Improving a minibinder against an OmpR/PhoB-type domain

An arginine on a loop of the target, met by two binder tyrosines at once, is the most distinctive residue of this site. The target is an OmpR/PhoB-type domain-containing protein from Alphaproteobacteria, and its partner is a 79-residue minibinder. All structures here are modeled, and every effect on binding is an estimate that no experiment has tested.

Target sequence: MERALERPAPRRLLVGDVDLDPRTRSVKRGGRHVRIGPKEFRLLESLMEQPGRVLSRDELLRAVWGHAAEVELRTVDAHVSRLRRALVRGRESDPIETFRGVGYSFVER

Starting binder: QNYFYLPASVYSADGEKALKLLRKAKNLKELQEIAKEIAERHGEPYDPSSPESKEGREDAIEYAEFYGDEKILKILREN

Backbone model:
């Protein structure tokens, strides 16, 4: 039986200048469309659902790849790197903060 | 031999340029070669033994499906 309290209903998230819409599967930053893959989308959604909270690599792996994945924790780092590259253009600040040996958070800048 | 992953620059401001180059490939071998050149141009190794390669082909298929990129998708499905 799924635990409904751990999977909130899909909803539009706006944190800082980043706007994520699960219905259309779109991401905008300051009005600019941001092109990311489906796993980066779910990573971003997970981080944006709890702004400021540090999510561990293991938490992110479970949220995005699920329970059955034969995926190393380093794979989470690679996808976060892809996500950062998509989000940051020109003079934009990096909204994702790294906590070495712990995980990642989404911070309003 | 059948490995592939999207080079990291696909997810950057230069992503559309990277995708345009990748679309010039006619088969998986050319797709791998172009991806390697793109990665090396940005100072990144393109390594079949890396964690990116392990799931990379499936990730690339999902990416291409997500955006409707039929050219890249056809190559990846033809193995």
């Amino acid at each position: 039986m799924e635990r409904a309290l751990e999977r909130p209903a899909p909803r539009r998230l706006l944190v800082g200048d980043v706007d994520l819409d699960p219905r259309t599967r779109s991401v905008k930053r300051g009005g600019r469309h941001v092109r990311i893959g489906p796993k980066e989308f779910r990573l971003l959604e997970s981080l944006m659902e709890q702004p400021g909270r540090v999510l561990s690599r293991d938490e992110l792996l479970r949220a995005v790849w699920g329970h059955a994945a034969e995926v190393e924790l380093r794979t989470v780092d690679a996808h976060v790197s892809r996500l950062r590259r998509a989000l940051v253009r020109g003079r934009e600040s990096d909204p994702i903060e790294t906590f070495r040996g712990v995980g990642y958070s989404f911070v309003e800048r | 031999q059948n490995y592939f992953y999207l080079p990291a620059s696909v997810y950057s401001a230069d992503g559309e340029k990277a995708l345009k180059l990748l679309r010039k490939a006619k088969n998986l071998k050319e797709l791998q070669e172009i991806a390697k050149e793109i990665a090396e141009r940005h100072g990144e190794p393109y390594d079949p033994s890396s964690p990116e390669s392990k799931e990379g082909r499936e990730d690339a298929i999902e990416y291409a499906e997500f955006y409707g990129d039929e050219k890249i998708l056809k190559i990846l499905r033809e193995n």

That arginine, R35, belongs to a positively charged target surface that includes R25, K39, R82, R85 and R89. The binder's helix 4 faces it with acidic D59 and E62 and aromatic Y63, F66 and Y67, while helix 1 contributes A8 and Y11. Each step makes one change to the working design, the best so far, and is judged against it.

Step 1. For Y67->F, the predicted outcome is essentially unchanged affinity. In helix 4, Y67 rests against target R35 and I36 and hydrogen bonds to the I36 backbone. Phenylalanine gives up that bond but keeps the packing, which suggests that the ring matters more than its hydroxyl. The working design keeps Y67.

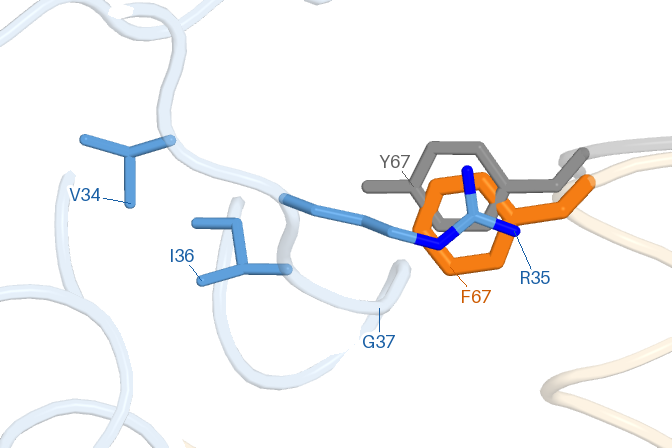
Y67->F, with the old side chain in gray, the new one in orange and target V34, R35, I36 and G37 in blue. Here and below, any dashes link polar atoms that lie close in one sampled model; the text goes by what most predictions agree on, which may be fewer bonds.

Step 2. When E62->Y is introduced into the working design, predicted binding declines. The helix 4 glutamate forms a salt bridge with target K39, whereas the tyrosine variant cannot be placed reliably on the target. Losing the charge pair is a likely cause, and E62 stays.

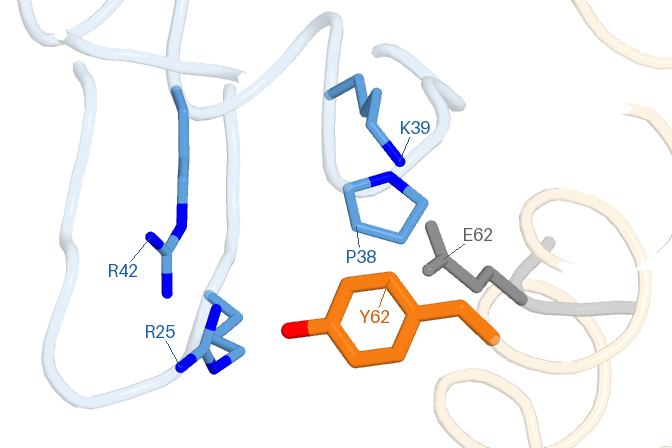
E62->Y with target R25, P38, K39 and R42.

Step 3. The modeled grip of the Y67->E variant loosens. No dependable pose emerges to show what replaces the tyrosine's contacts with target R35 and I36. An acid might seem a natural partner for R35, but since phenylalanine is tolerated and glutamate is not, this position probably needs a broad packing surface. The change is dropped.

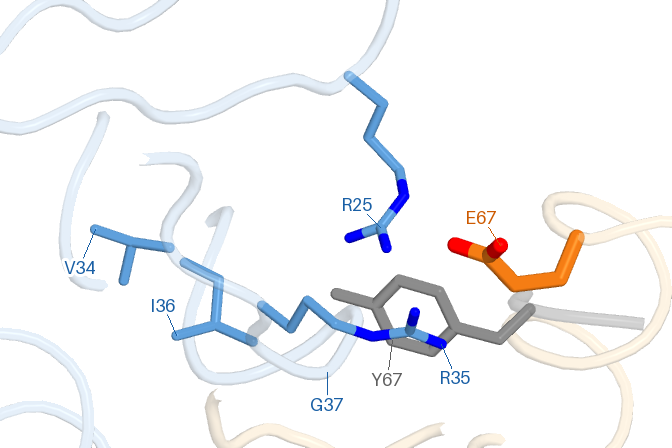
Y67->E with target R25, V34, R35, I36 and G37.

Step 4. What F66->D produces is weaker predicted binding. F66, in helix 4, lies against target R25 and P38, and with aspartate the binder's placement becomes uncertain. A short, charged side chain presumably cannot cover the proline ring and the arginine's carbon chain as phenylalanine can. F66 remains.

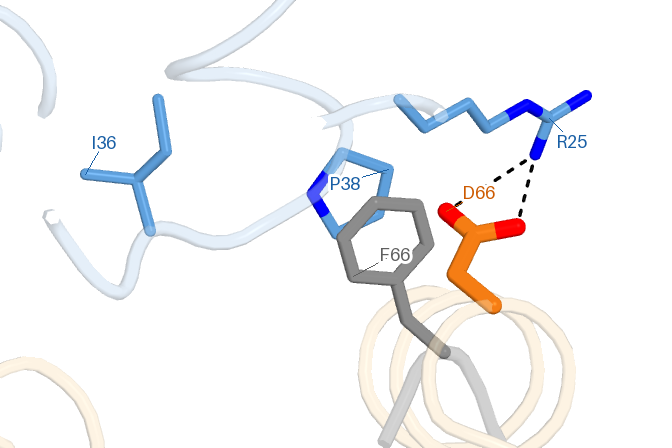
F66->D with target R25, I36 and P38.

Step 5. For E52->Q, the prediction is about the same affinity. This loop glutamate touches target A78, while glutamine finds no lasting partner. Elsewhere, binder A8 leaves target R85, binder Y63 reaches target P38, and binder F66 gains packing with target F41 and a backbone hydrogen bond to R25. These differences bring no net benefit, so E52 stays.

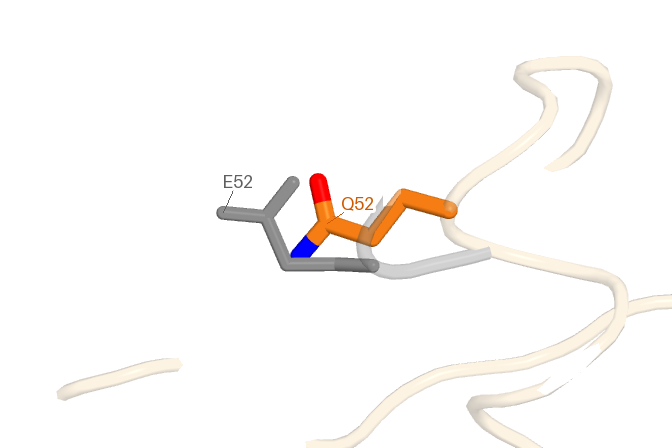
E52->Q, with the old binder laid onto the new pose and no target residue near enough to draw.

Step 6. With Y63->L in the working design, computed binding falls. The helix 4 tyrosine hydrogen bonds to target R35 and sits against G37, where the absence of a side chain lets a flat ring approach the backbone. The leucine variant has no trustworthy pose, plausibly because its branched side chain offers neither a flat face nor a hydroxyl. Y63 is retained.

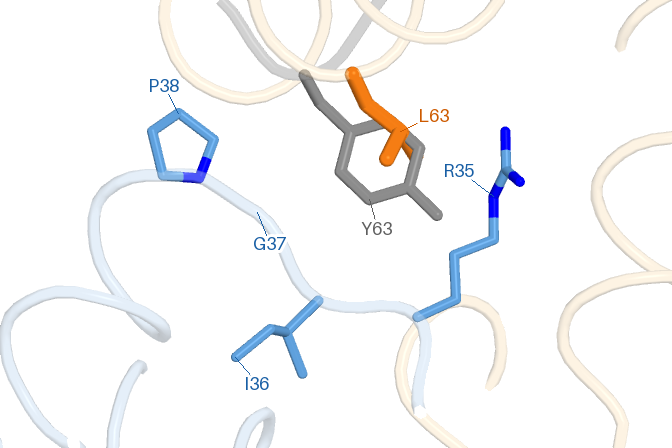
Y63->L, laid onto the earlier design's pose, with target R35, I36, G37 and P38.

Step 7. The E62->K variant is predicted to hold the target more loosely. A positive charge replaces the acid that pairs with target K39, and the complex has no clear arrangement. Repulsion may contribute, although neutral tyrosine also fares worse, so the missing salt bridge is the simplest shared explanation. The lysine is discarded.

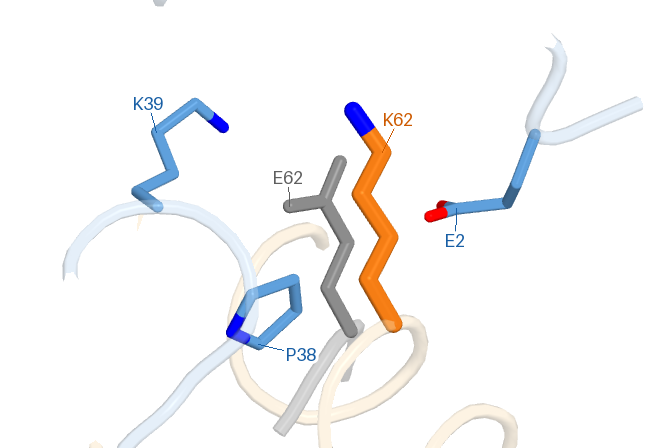
E62->K with target E2, P38 and K39.

Step 8. What D59->Q yields is largely unaltered binding in the model. In helix 4, D59 forms salt bridges with target K39 and R82 and a hydrogen bond to H79, while glutamine makes only a hydrogen bond to R82. Binder F66 gains contacts with target R25 and F41, which may compensate, or this charge may simply be worth little. The working design keeps D59.

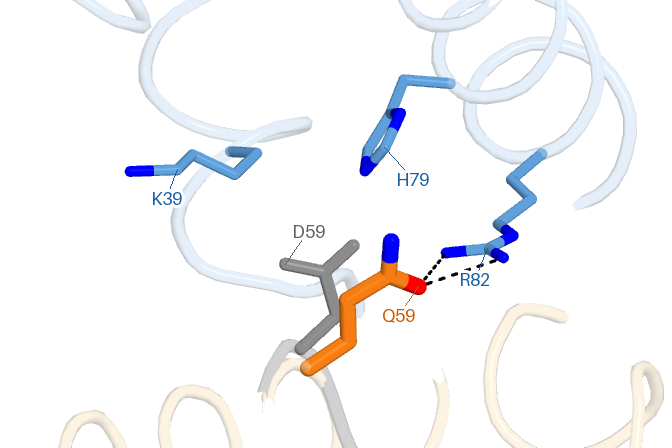
D59->Q with target K39, H79 and R82.

Step 9. For E62->P, the expected outcome is a loss of affinity. Proline cannot form the salt bridge with target K39, and the variant settles into no convincing pose. It may also distort helix 4, since it lacks a backbone amide hydrogen. Tyrosine, lysine and proline all remove the acid and all fare worse, and E62 is kept.

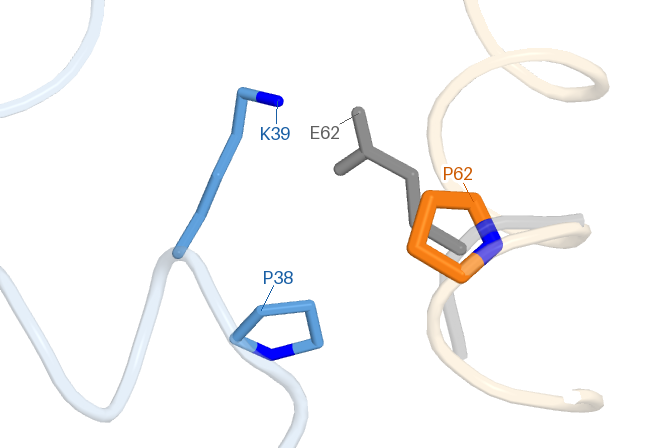
E62->P, laid onto the earlier design's pose, with target P38 and K39.

Step 10. When A8->K enters the working design, predicted binding holds steady. In helix 1, alanine packs against target R85, and lysine brings a positive charge close to that same arginine. Any repulsion may be offset as binder Y63 gains contact with target P38, and binder F66 with target R25 and F41. The change is not adopted.

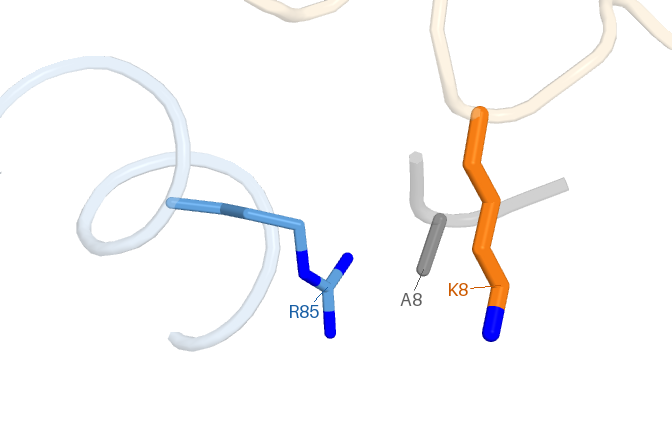
A8->K with target R85.

Step 11. The computed grip of the Y63->Q variant weakens. Tyrosine's hydrogen bond to target R35 and its packing against G37 give way to an unresolved binding mode. Glutamine can hydrogen bond and leucine can pack, yet neither substitutes, which suggests a need for the shape and reach of tyrosine. Y63 stays.

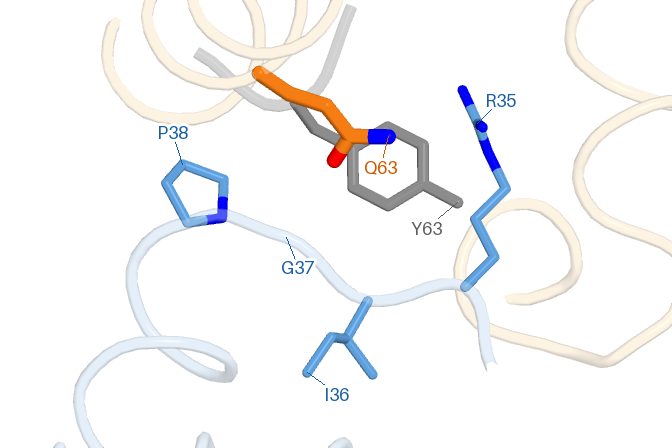
Y63->Q with target R35, I36, G37 and P38.

Step 12. N27->S leaves predicted binding much as it is. Neither asparagine nor serine keeps in touch with the target from this binder loop, so a neutral result is unsurprising. Binder F66 picks up a backbone hydrogen bond to target R25 without evident benefit, and N27 is retained.

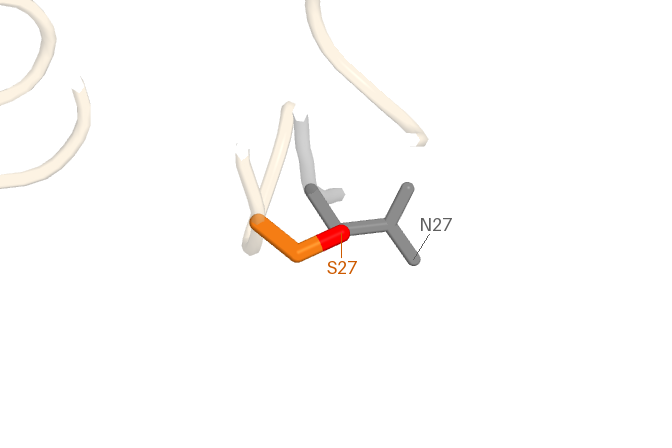
N27->S, with no target residue near enough to draw.

Step 13. For A8->E, the predicted outcome is a large gain of affinity. Where alanine only touches target R85, glutamate forms salt bridges with both R82 and R85. The pose shifts, bringing binder Y11 against target G37 and binder Y63 against P38, and giving binder F66 a backbone hydrogen bond to R25. The last two contacts also appear with lysine at position 8, to no advantage, so the likelier source of the gain is the acid between two arginines, along with the shift. E8 joins the working design.

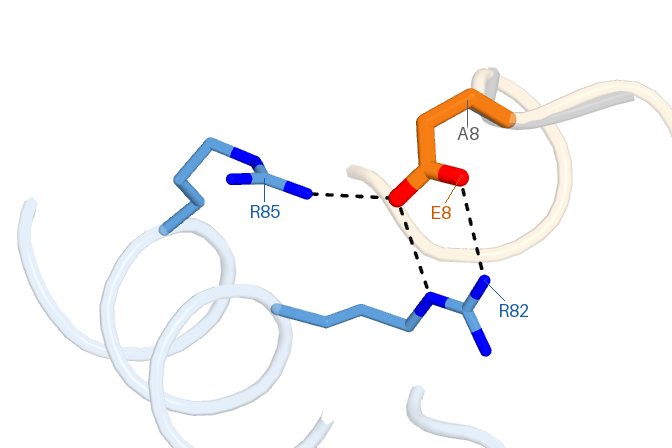
A8->E, with the old binder laid onto the new pose, beside target R82 and R85.

Step 14. When A13->G is added to the design carrying E8, modeled binding improves greatly. In the loop after helix 1, alanine only grazes target R89. Glycine instead makes a backbone-to-backbone hydrogen bond with target R35, and neighboring binder S12 gains a backbone hydrogen bond to R89. Glycine is small and allows backbone angles that alanine disfavors, which probably lets the loop fit more closely. G13 is carried forward.

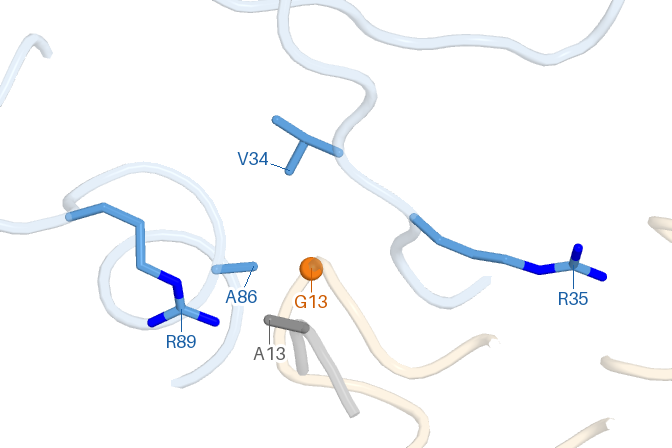
A13->G with target V34, R35, A86 and R89.

Step 15. The predicted grip of the Y11->L variant loosens sharply. In the working design, this helix 1 tyrosine spans target G37 and R82, but leucine reaches only R82. Target R35 also loses its salt bridge with binder E16 and its hydrogen bond with binder Y63. The larger ring therefore seems to help seat the binder against the R35 loop, and Y11 is kept.

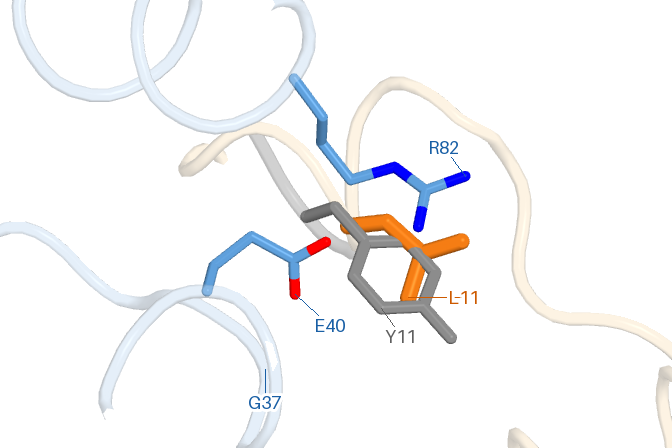
Y11->L with target G37, E40 and R82.

Step 16. What F66->E produces is far weaker computed binding. By now F66 nestles against target R25, P38 and F41, with a backbone hydrogen bond to R25, while the glutamate variant cannot be positioned with confidence. As with aspartate, a nearby arginine apparently does not make up for lost nonpolar packing. F66 stays.

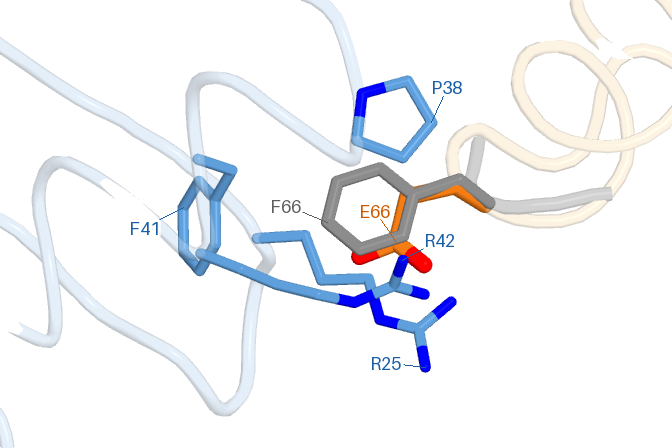
F66->E, laid onto the earlier design's pose, with target R25, P38, F41 and R42.

The best design overall combines A8->E and A13->G. It is predicted to bind far better than the starting binder, and its interface is modeled with confidence.

Final binder: QNYFYLPESVYSGDGEKALKLLRKAKNLKELQEIAKEIAERHGEPYDPSSPESKEGREDAIEYAEFYGDEKILKILREN

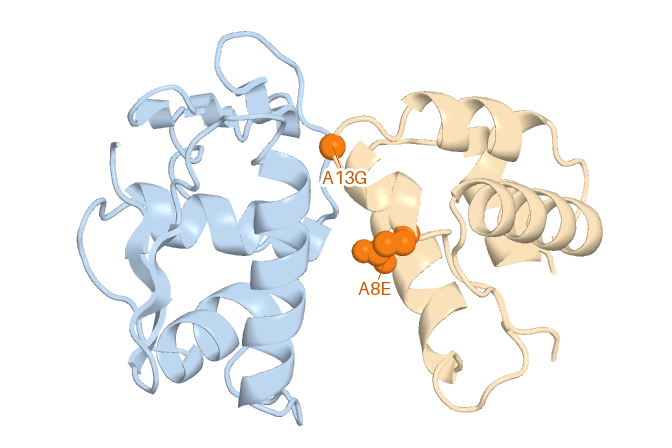
The final complex, with the target in pale blue, the binder in pale orange and the changes A8->E and A13->G as orange spheres.

Against this target, the predictions favor well-placed acids around an aromatic center. Binder E8 pairs with target R82 and R85, and binder E62 with target K39 and R42. Binder D14 and E16 add salt bridges to target R89 and R35, respectively, though neither is tested by a change. Not every acid counts equally, since glutamine is tolerated at binder positions 52 and 59.

The models also favor rings at binder positions 11, 63, 66 and 67, covering the target from R35 to P38. Tyrosine suits 11 and 63, phenylalanine suits 66, and either serves at 67. At position 13 they prefer glycine, whose backbone pairs with that of target R35. They argue against removing the acid at 62, shrinking the tyrosines at 11 and 63, or trading the rings at 66 and 67 for acids, however positive the surrounding target surface looks.